The target is UPF0102 protein DCQ32_11180 from Cyanobacteriota.

Target sequence: MAGLTGAAGEAWVAQYLEAQGWHILARRWRTREAEVDLIAQQNQILIFVEVKTRRAGNWDAGGRSSVSLRKQHQIALGAAQFLAQHPTYIHHNCRFDVAIVAAQGSTFRLTEYLANAFDSGWG

Starting nanobody (VHH), numbered sequentially along the chain: QVQLQESGGGLVQPGGSLRLSCAASGSIKNILLEGWYRQAPGKQREQVATITKSGTTNYADSVKGRFTISRDNAKNTVYLQMNSLKPEDTAVYYCNAMTLSGRLTISKSWGQGTQVTVSS

Predicted structure:
């Protein structure tokens, strides 16, 4: 059920972000080379969010490294393509976040929200 | 840091052609995306075309079929071939490179811009 659970998890995180004052600009934004789960804006900040859904009871704290360097590059490329196609946001500060949620009955629980989750290994 | 040097702009009659070039130097390994943008007086800067290192391209609807973006990987140079030029294409054209900075931000490098004027 990863596809159905993933879409529901993404929708839940979108609502969470809206409650925190973020304006959702795009969901499942795709190019030939990239997919970004959520794109949101608040003030001069533009966030690109990867949503990870975990089974209940997963205690592996190493989950923070679950976004591979290849996936990080893919998301960064998607962000660049989004900025190119939406020049209104060209001056916004870009941030890459990871939201980890666990399915809990018919809803989700936020396990972690990792702001600036991509390390500086790109440069 | 990435440095961009543009060439090829000028004055051309409607229906004519121009080829813009953009040479990149410096920290080019960090480049995610390269492209051409344009800005006409009183308008916001808009994407014209982008290209990835793998050769995937994207074009503004207004230039599809008339403009072609390409890369020479050996020279680290991006080209914009502009055919069937119209007065509406008159603008300052800017080369752009987007890189992922070590502070988890998208950094943008811009050329100085080159004027393209299409008039009779």

All structures and binding effects described here are computed rather than measured.

The first design changes binder Leu32 to Gly in CDR1 and Ser54 to Ala in CDR2. Leu32 rests on the target's helical His73, Ala76 and Ala80, while Ser54 hydrogen-bonds to target Glu33. The pair is predicted to be harmful, so the starting nanobody remains the incumbent. Gly32 only grazes target Leu77, and Ala54 has no hydroxyl to offer Glu33. Either loss could account for the decline.

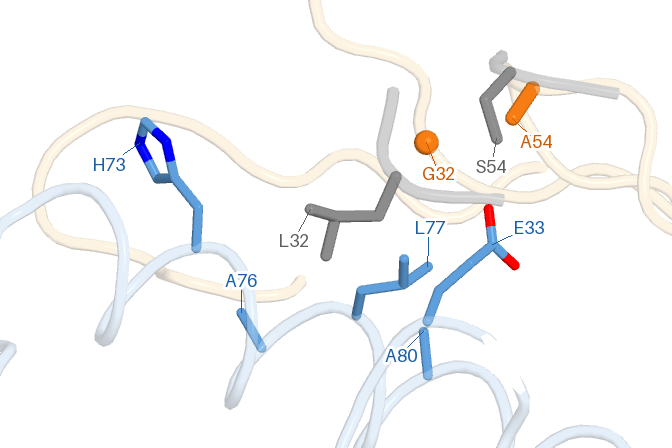
Leu32 to Gly and Ser54 to Ala near target Glu33, His73, Ala76, Leu77 and Ala80, with old side chains gray, new ones orange and target residues blue. Throughout, dashed lines are the polar contacts of just the one model drawn; the text counts only contacts that most of the models share.

The next design combines Thr52 to His in CDR2 with Met98 to Trp in CDR3. Thr52 hydrogen-bonds to target Glu33, and Met98 lies against target Ala80, Leu83 and Ala84. Binding is predicted to diminish sharply, and neither substitution is kept. The complex cannot be modelled reliably, though both new rings may be too bulky for their sites.

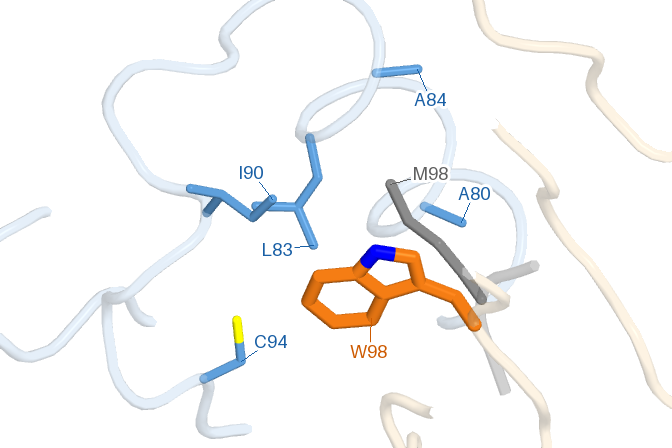
Met98 to Trp beside target Ala80, Leu83, Ala84, Ile90 and Cys94.

Binder Leu33, which contacts target Ala80 and Gln81 from CDR1, changes to Tyr, together with Gly102 to Tyr in CDR3, where the glycine skims target Ser120 and Gly123. This design is predicted to be very damaging and is dropped. No dependable binding geometry emerges, so crowding by either tyrosine is only a possible explanation.

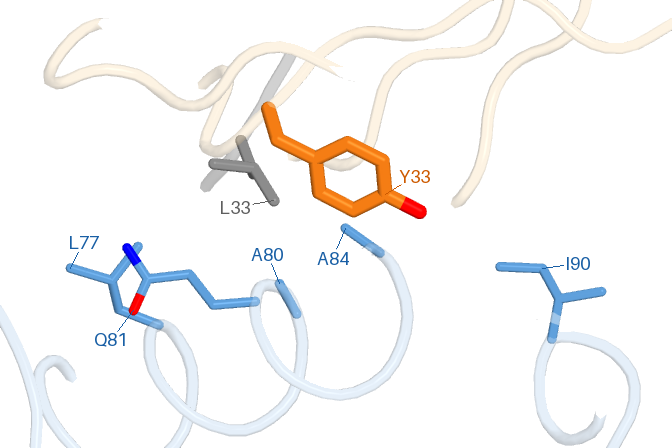
Leu33 to Tyr beside target Leu77, Ala80, Gln81, Ala84 and Ile90.

Leu32 to Phe is paired with Thr56 to Ser in CDR2. The leucine covers target His73, Ala76 and Ala80, and the threonine touches target Arg32 and Glu33. The prediction is strongly harmful, leaving the incumbent unchanged. The binder's placement becomes uncertain, perhaps because a rigid ring fits the helix surface less well than leucine.

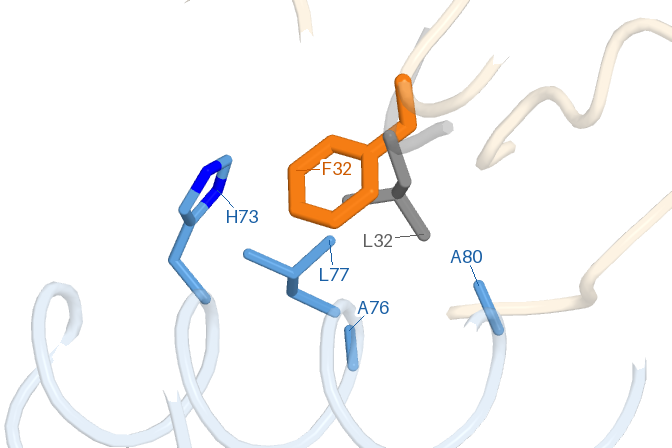
Leu32 to Phe against target His73, Ala76, Leu77 and Ala80.

Another design couples Thr56 to Ser, beside target Arg32 and Glu33, with Leu104 to Phe in CDR3, where the leucine meets target Asn116, Phe118 and Asp119. It is predicted to boost binding and becomes the incumbent. Ser56 hydrogen-bonds to Glu33, while Phe104 nestles among target Gln72, Ala76, Phe96, Phe118 and Trp122. A ring plausibly fills this aromatic pocket better, although either substitution may contribute. The result also points to Phe32 as the likelier liability in the preceding design.

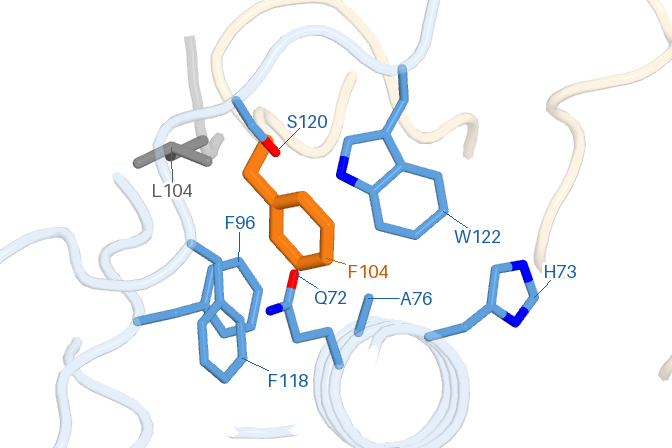
Leu104 to Phe among target Gln72, His73, Ala76, Phe96, Phe118, Ser120 and Trp122.

Leu33 to His and Phe104 to Gln alter the binder's contact with target Ala80 and Gln81 and its contact with the aromatic pocket. Together they are predicted to diminish binding greatly, and both are discarded. His33 keeps the leucine's partners, but Gln104 makes only glancing contacts, and framework Tyr37 loses target Ala84. A polar amide is probably a poor substitute for a ring in nonpolar surroundings.

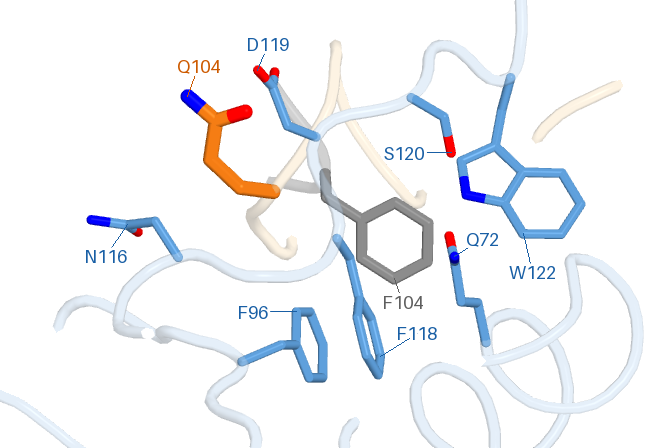
Phe104 to Gln near target Gln72, Phe96, Asn116, Phe118, Asp119, Ser120 and Trp122.

Leu33 to Ser comes with Ser56 to Thr, replacing the side chain on target Ala80 and Gln81 and a hydrogen-bond partner of target Glu33. A highly damaging effect is predicted, and the incumbent stands. The model yields no trustworthy arrangement. Because the starting nanobody accommodates Thr56, the loss of nonpolar surface at position 33 is the more likely cause.

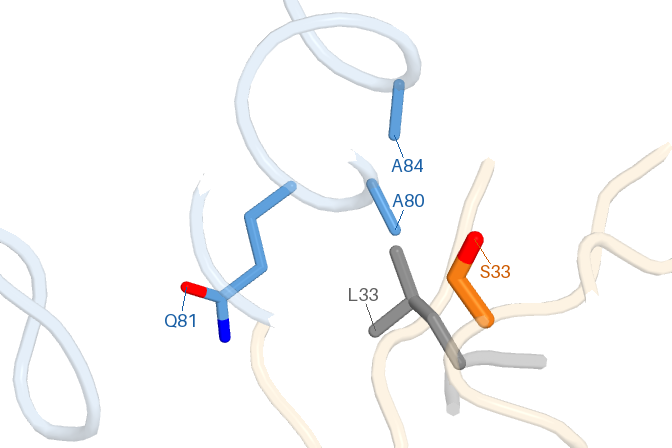
Leu33 to Ser beside target Ala80, Gln81 and Ala84.

The following design makes Leu32 to Arg and, in CDR2, Thr50 to Asn. In the incumbent, Leu32 spans target His73, Ala76, Leu77 and Ala80, whereas Thr50 just brushes target Ala84. The combination is predicted to be very harmful and is set aside. Its contacts cannot be assigned with confidence, but a charged arginine would be expected to suit this largely nonpolar patch poorly.

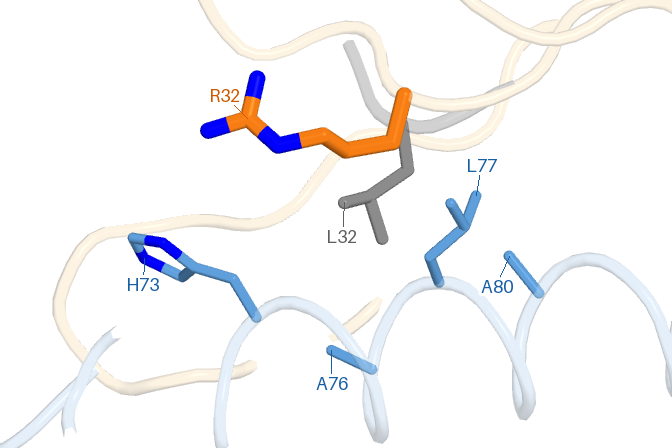
Leu32 to Arg against target His73, Ala76, Leu77 and Ala80.

Leu32 to Gln, on that same helical patch, is combined with Phe104 to Leu in the target's aromatic pocket. Predicted binding diminishes steeply, so neither is retained. Gln32 keeps only a faint contact with target Leu77. Leu104 reaches target Gln72, His73 and Phe118 but no longer Ala76, Phe96 or Trp122. Weaker hydrophobic packing at both sites is a reasonable explanation.

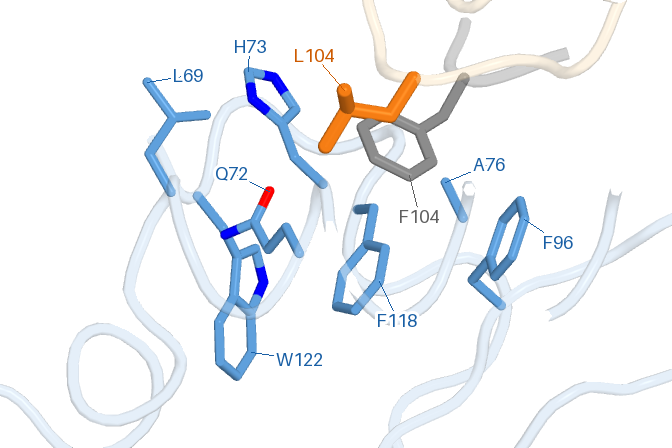
Phe104 to Leu among target Leu69, Gln72, His73, Ala76, Phe96, Phe118 and Trp122.

Within CDR1, Lys29 to Ser accompanies Leu33 to Ala. Lys29 has no persistent partner on the target, while Leu33 leans on target Ala80 and Gln81. The design is predicted to be severely damaging and is not adopted. Ser29 stays clear of the target, Ala33 scarcely reaches Ala80, and binder Tyr37 loses target Ala84. New contacts from binder Thr50 and Thr52 apparently cannot make up for the shortened side chain.

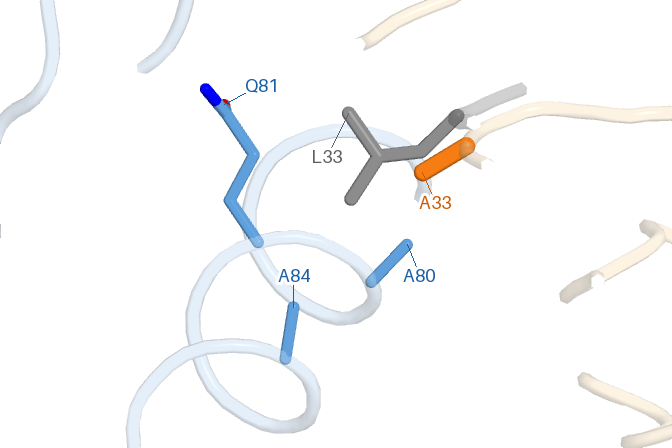
Leu33 to Ala beside target Ala80, Gln81 and Ala84.

Ile28 to Thr changes a CDR1 residue with no lasting target contact, and Thr52 to Ser changes one that both touches and hydrogen-bonds to target Glu33. The pair is predicted to be advantageous, and this design takes over as incumbent. Thr28 remains off the interface, and Ser52 keeps the hydrogen bond. Binder Ser56 settles against Glu33 and binder Arg103 forms a salt bridge with target Asp119, although Leu32 loses target Leu77. Removing a methyl group may let CDR2 sit more comfortably, but the two substitutions cannot be judged separately.

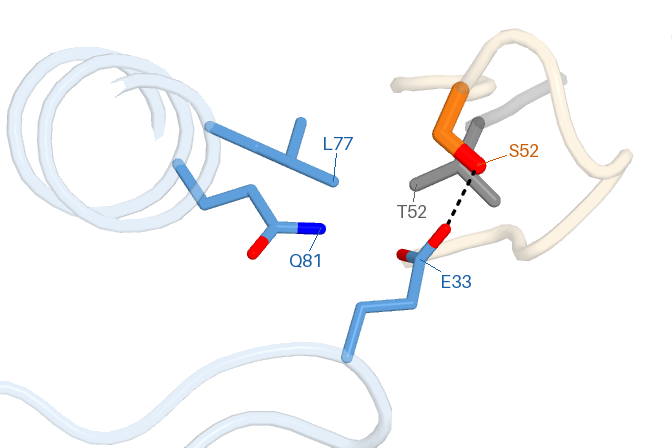
Thr52 to Ser near target Glu33, Leu77 and Gln81.

Ser52 to Phe and Ser54 to Tyr replace binder residues that each hydrogen-bond to target Glu33. They are predicted to diminish binding substantially and are not carried forward. Phe52 lies against Glu33 and target Leu77, Tyr54 finds no stable partner, and the Arg103 salt bridge disappears. Both hydrogen bonds are gone, suggesting that the carboxylate is better served by short hydroxyl side chains.

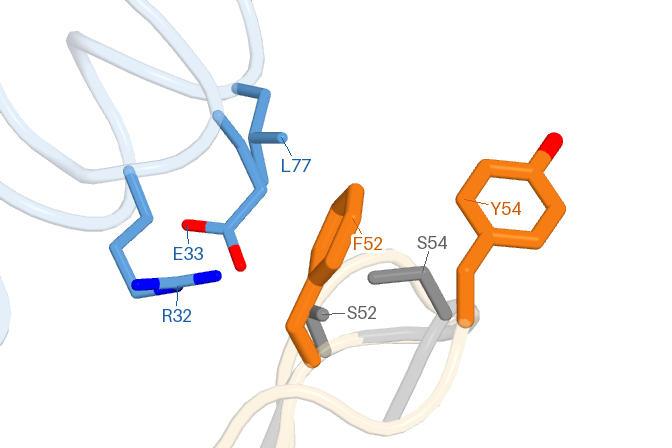
Ser52 to Phe and Ser54 to Tyr near target Arg32, Glu33 and Leu77.

Leu33 to Lys, at the contact with target Ala80 and Gln81, is tested with Ser52 to Arg, at the hydrogen bond to target Glu33. The predicted effect is very harmful, and the incumbent is kept. No reliable complex is obtained. Arginine could in principle pair with glutamate, but it may be too long here, and lysine brings charge to a site that leucine fills without any.

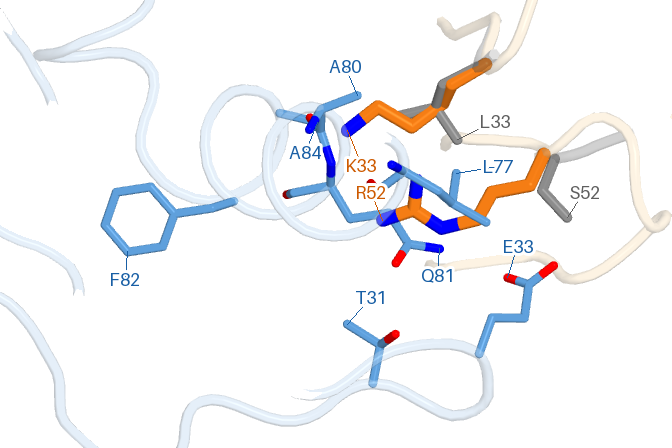
Leu33 to Lys and Ser52 to Arg, laid onto the earlier design's pose, near target Thr31, Glu33, Leu77, Ala80, Gln81, Phe82 and Ala84.

The same binder positions, facing target Ala80 and Gln81 and target Glu33 respectively, next receive Leu33 to Phe and Ser52 to Tyr. This pairing is predicted to be highly damaging and is rejected. The docking is too uncertain to interpret, though excess bulk would be consistent with the other designs bearing rings at these positions.

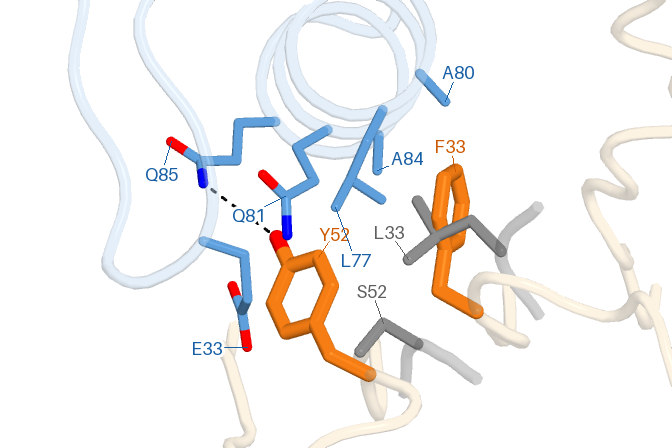
Leu33 to Phe and Ser52 to Tyr near target Glu33, Leu77, Ala80, Gln81, Ala84 and Gln85.

Leu33 to Gly is joined by Ser56 to Asp. The leucine adjoins target Ala80 and Gln81, and the serine touches and hydrogen-bonds to target Glu33. Binding is predicted to diminish markedly, so the incumbent stays. With the geometry unresolved, the likely reasons are chemical: glycine offers the helix no side chain, and aspartate would repel Glu33.

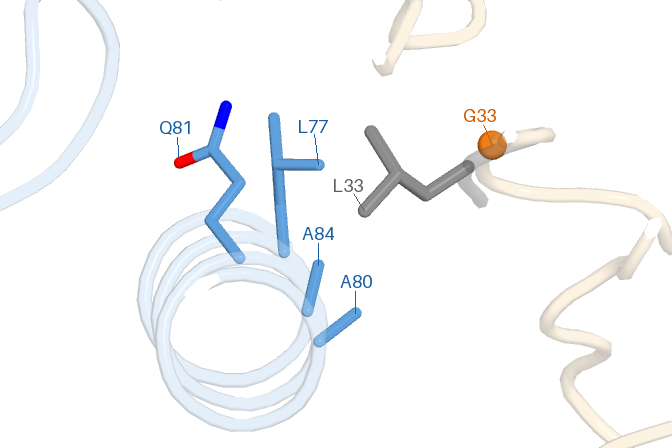
Leu33 to Gly, laid onto the earlier design's pose, beside target Leu77, Ala80, Gln81 and Ala84.

In CDR3, Gly102 to Pro is made alongside Arg103 to Gly. Gly102 lightly touches target Ser120, and Arg103 forms the salt bridge with target Asp119. The substitutions are predicted to be helpful, and both pass into a new incumbent. Pro102 and Gly103 only graze target Trp122, with Gly103 also near Asp119, while binder Ile106 gains target Ala80. These contacts do not readily explain a gain that comes despite the lost salt bridge. A proline-glycine pair may favor a turn that positions the neighboring hydrophobic residues.

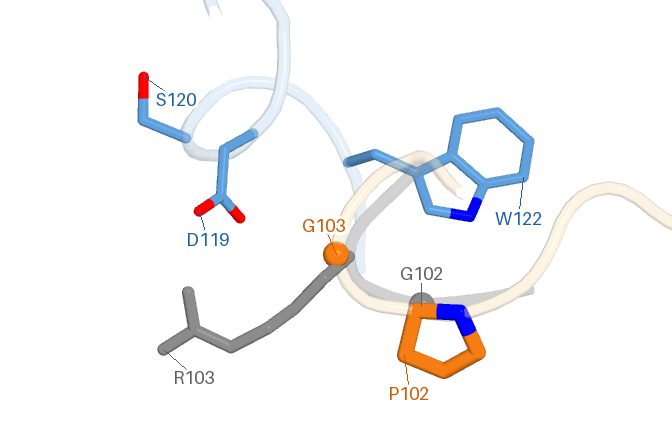
Gly102 to Pro and Arg103 to Gly near target Asp119, Ser120 and Trp122.

Met98 to Phe and Phe104 to Met exchange two CDR3 side chains. Met98 contacts target Ala80, Leu83, Ala84 and Ile90, and Phe104 occupies the aromatic pocket. The exchange is predicted to be harmful and is not kept. Phe98 preserves the methionine's contacts, but Met104 holds only target Phe96 and Phe118, and binder Asn30 and Leu100 both lose target Trp122. Poorer filling of the pocket is the likelier cause.

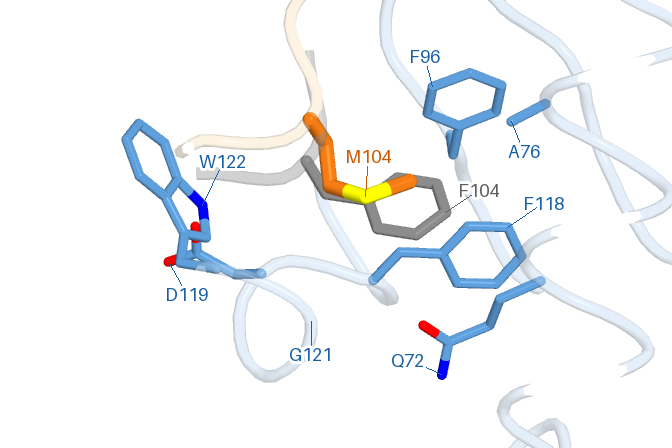
Phe104 to Met among target Gln72, Ala76, Phe96, Phe118, Asp119, Gly121 and Trp122.

Leu100 to Asp in CDR3 is combined with Phe104 to Leu. Leu100 sits against target Ala76 and Trp122, which Phe104 also touches in its pocket. The design is predicted to be strongly damaging, and the incumbent holds. Asp100 makes only marginal contact with target Ala76 and Gly123, Leu104 retains just Phe118, and binder Ile106 loses target Ala79 and Ala80. Adding charge while removing the ring probably loosens the hydrophobic cluster.

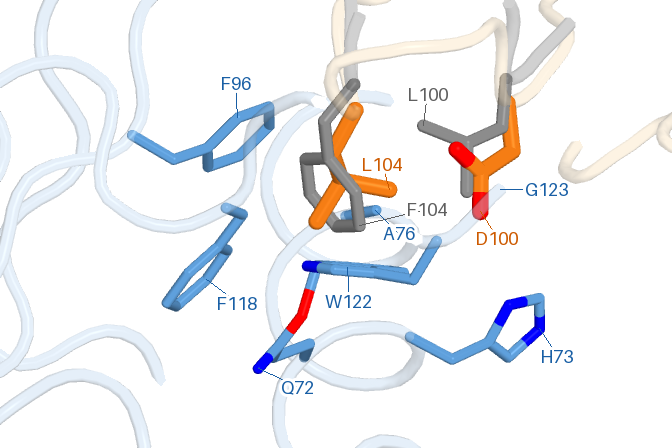
Leu100 to Asp and Phe104 to Leu near target Gln72, His73, Ala76, Phe96, Phe118, Trp122 and Gly123.

The best design overall carries Ile28 to Thr, Thr52 to Ser, Thr56 to Ser, Gly102 to Pro, Arg103 to Gly and Leu104 to Phe. It is predicted to bind far better than the starting nanobody, with a confidently modelled interface.

Final sequence: QVQLQESGGGLVQPGGSLRLSCAASGSTKNILLEGWYRQAPGKQREQVATISKSGSTNYADSVKGRFTISRDNAKNTVYLQMNSLKPEDTAVYYCNAMTLSPGFTISKSWGQGTQVTVSS

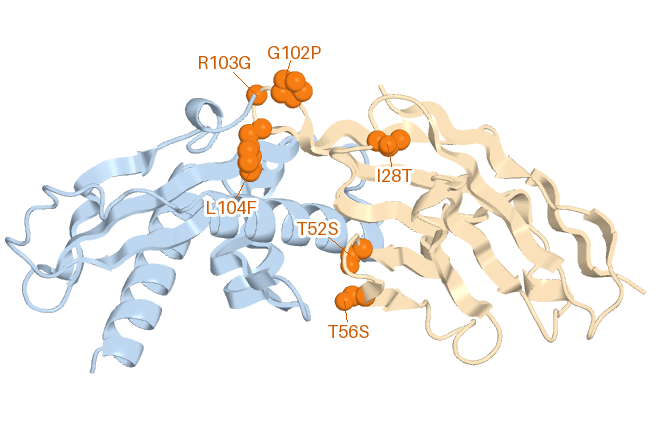
The whole final complex, with the target pale blue, the binder pale orange and side chains that differ from the start shown as orange spheres.

For this target, the predictions favor a binder that covers the helix running from Gln72 to Gln85 with medium-sized nonpolar side chains, supplied here by binder Leu32, Leu33, Met98, Leu100 and Ile106. They favor phenylalanine at binder position 104, next to target Phe96, Phe118 and Trp122, and a preceding Pro102 and Gly103 over the sequence that makes a salt bridge to target Asp119. Target Glu33 is best met by small hydroxyl residues, with serines at binder positions 52, 54 and 56. At the edge of the modelled interface, binder Tyr37 and Trp110 contact target Ile90, and binder Lys108 hydrogen-bonds to the backbone of target Ile90 and His92.

Because the substitutions come in pairs, individual effects remain inferences. The predictions nonetheless disfavor replacing binder Leu32 or Leu33 with smaller, polar, charged or aromatic residues, enlarging position 52, placing an acid at position 56 or 100, and giving up the ring at position 104.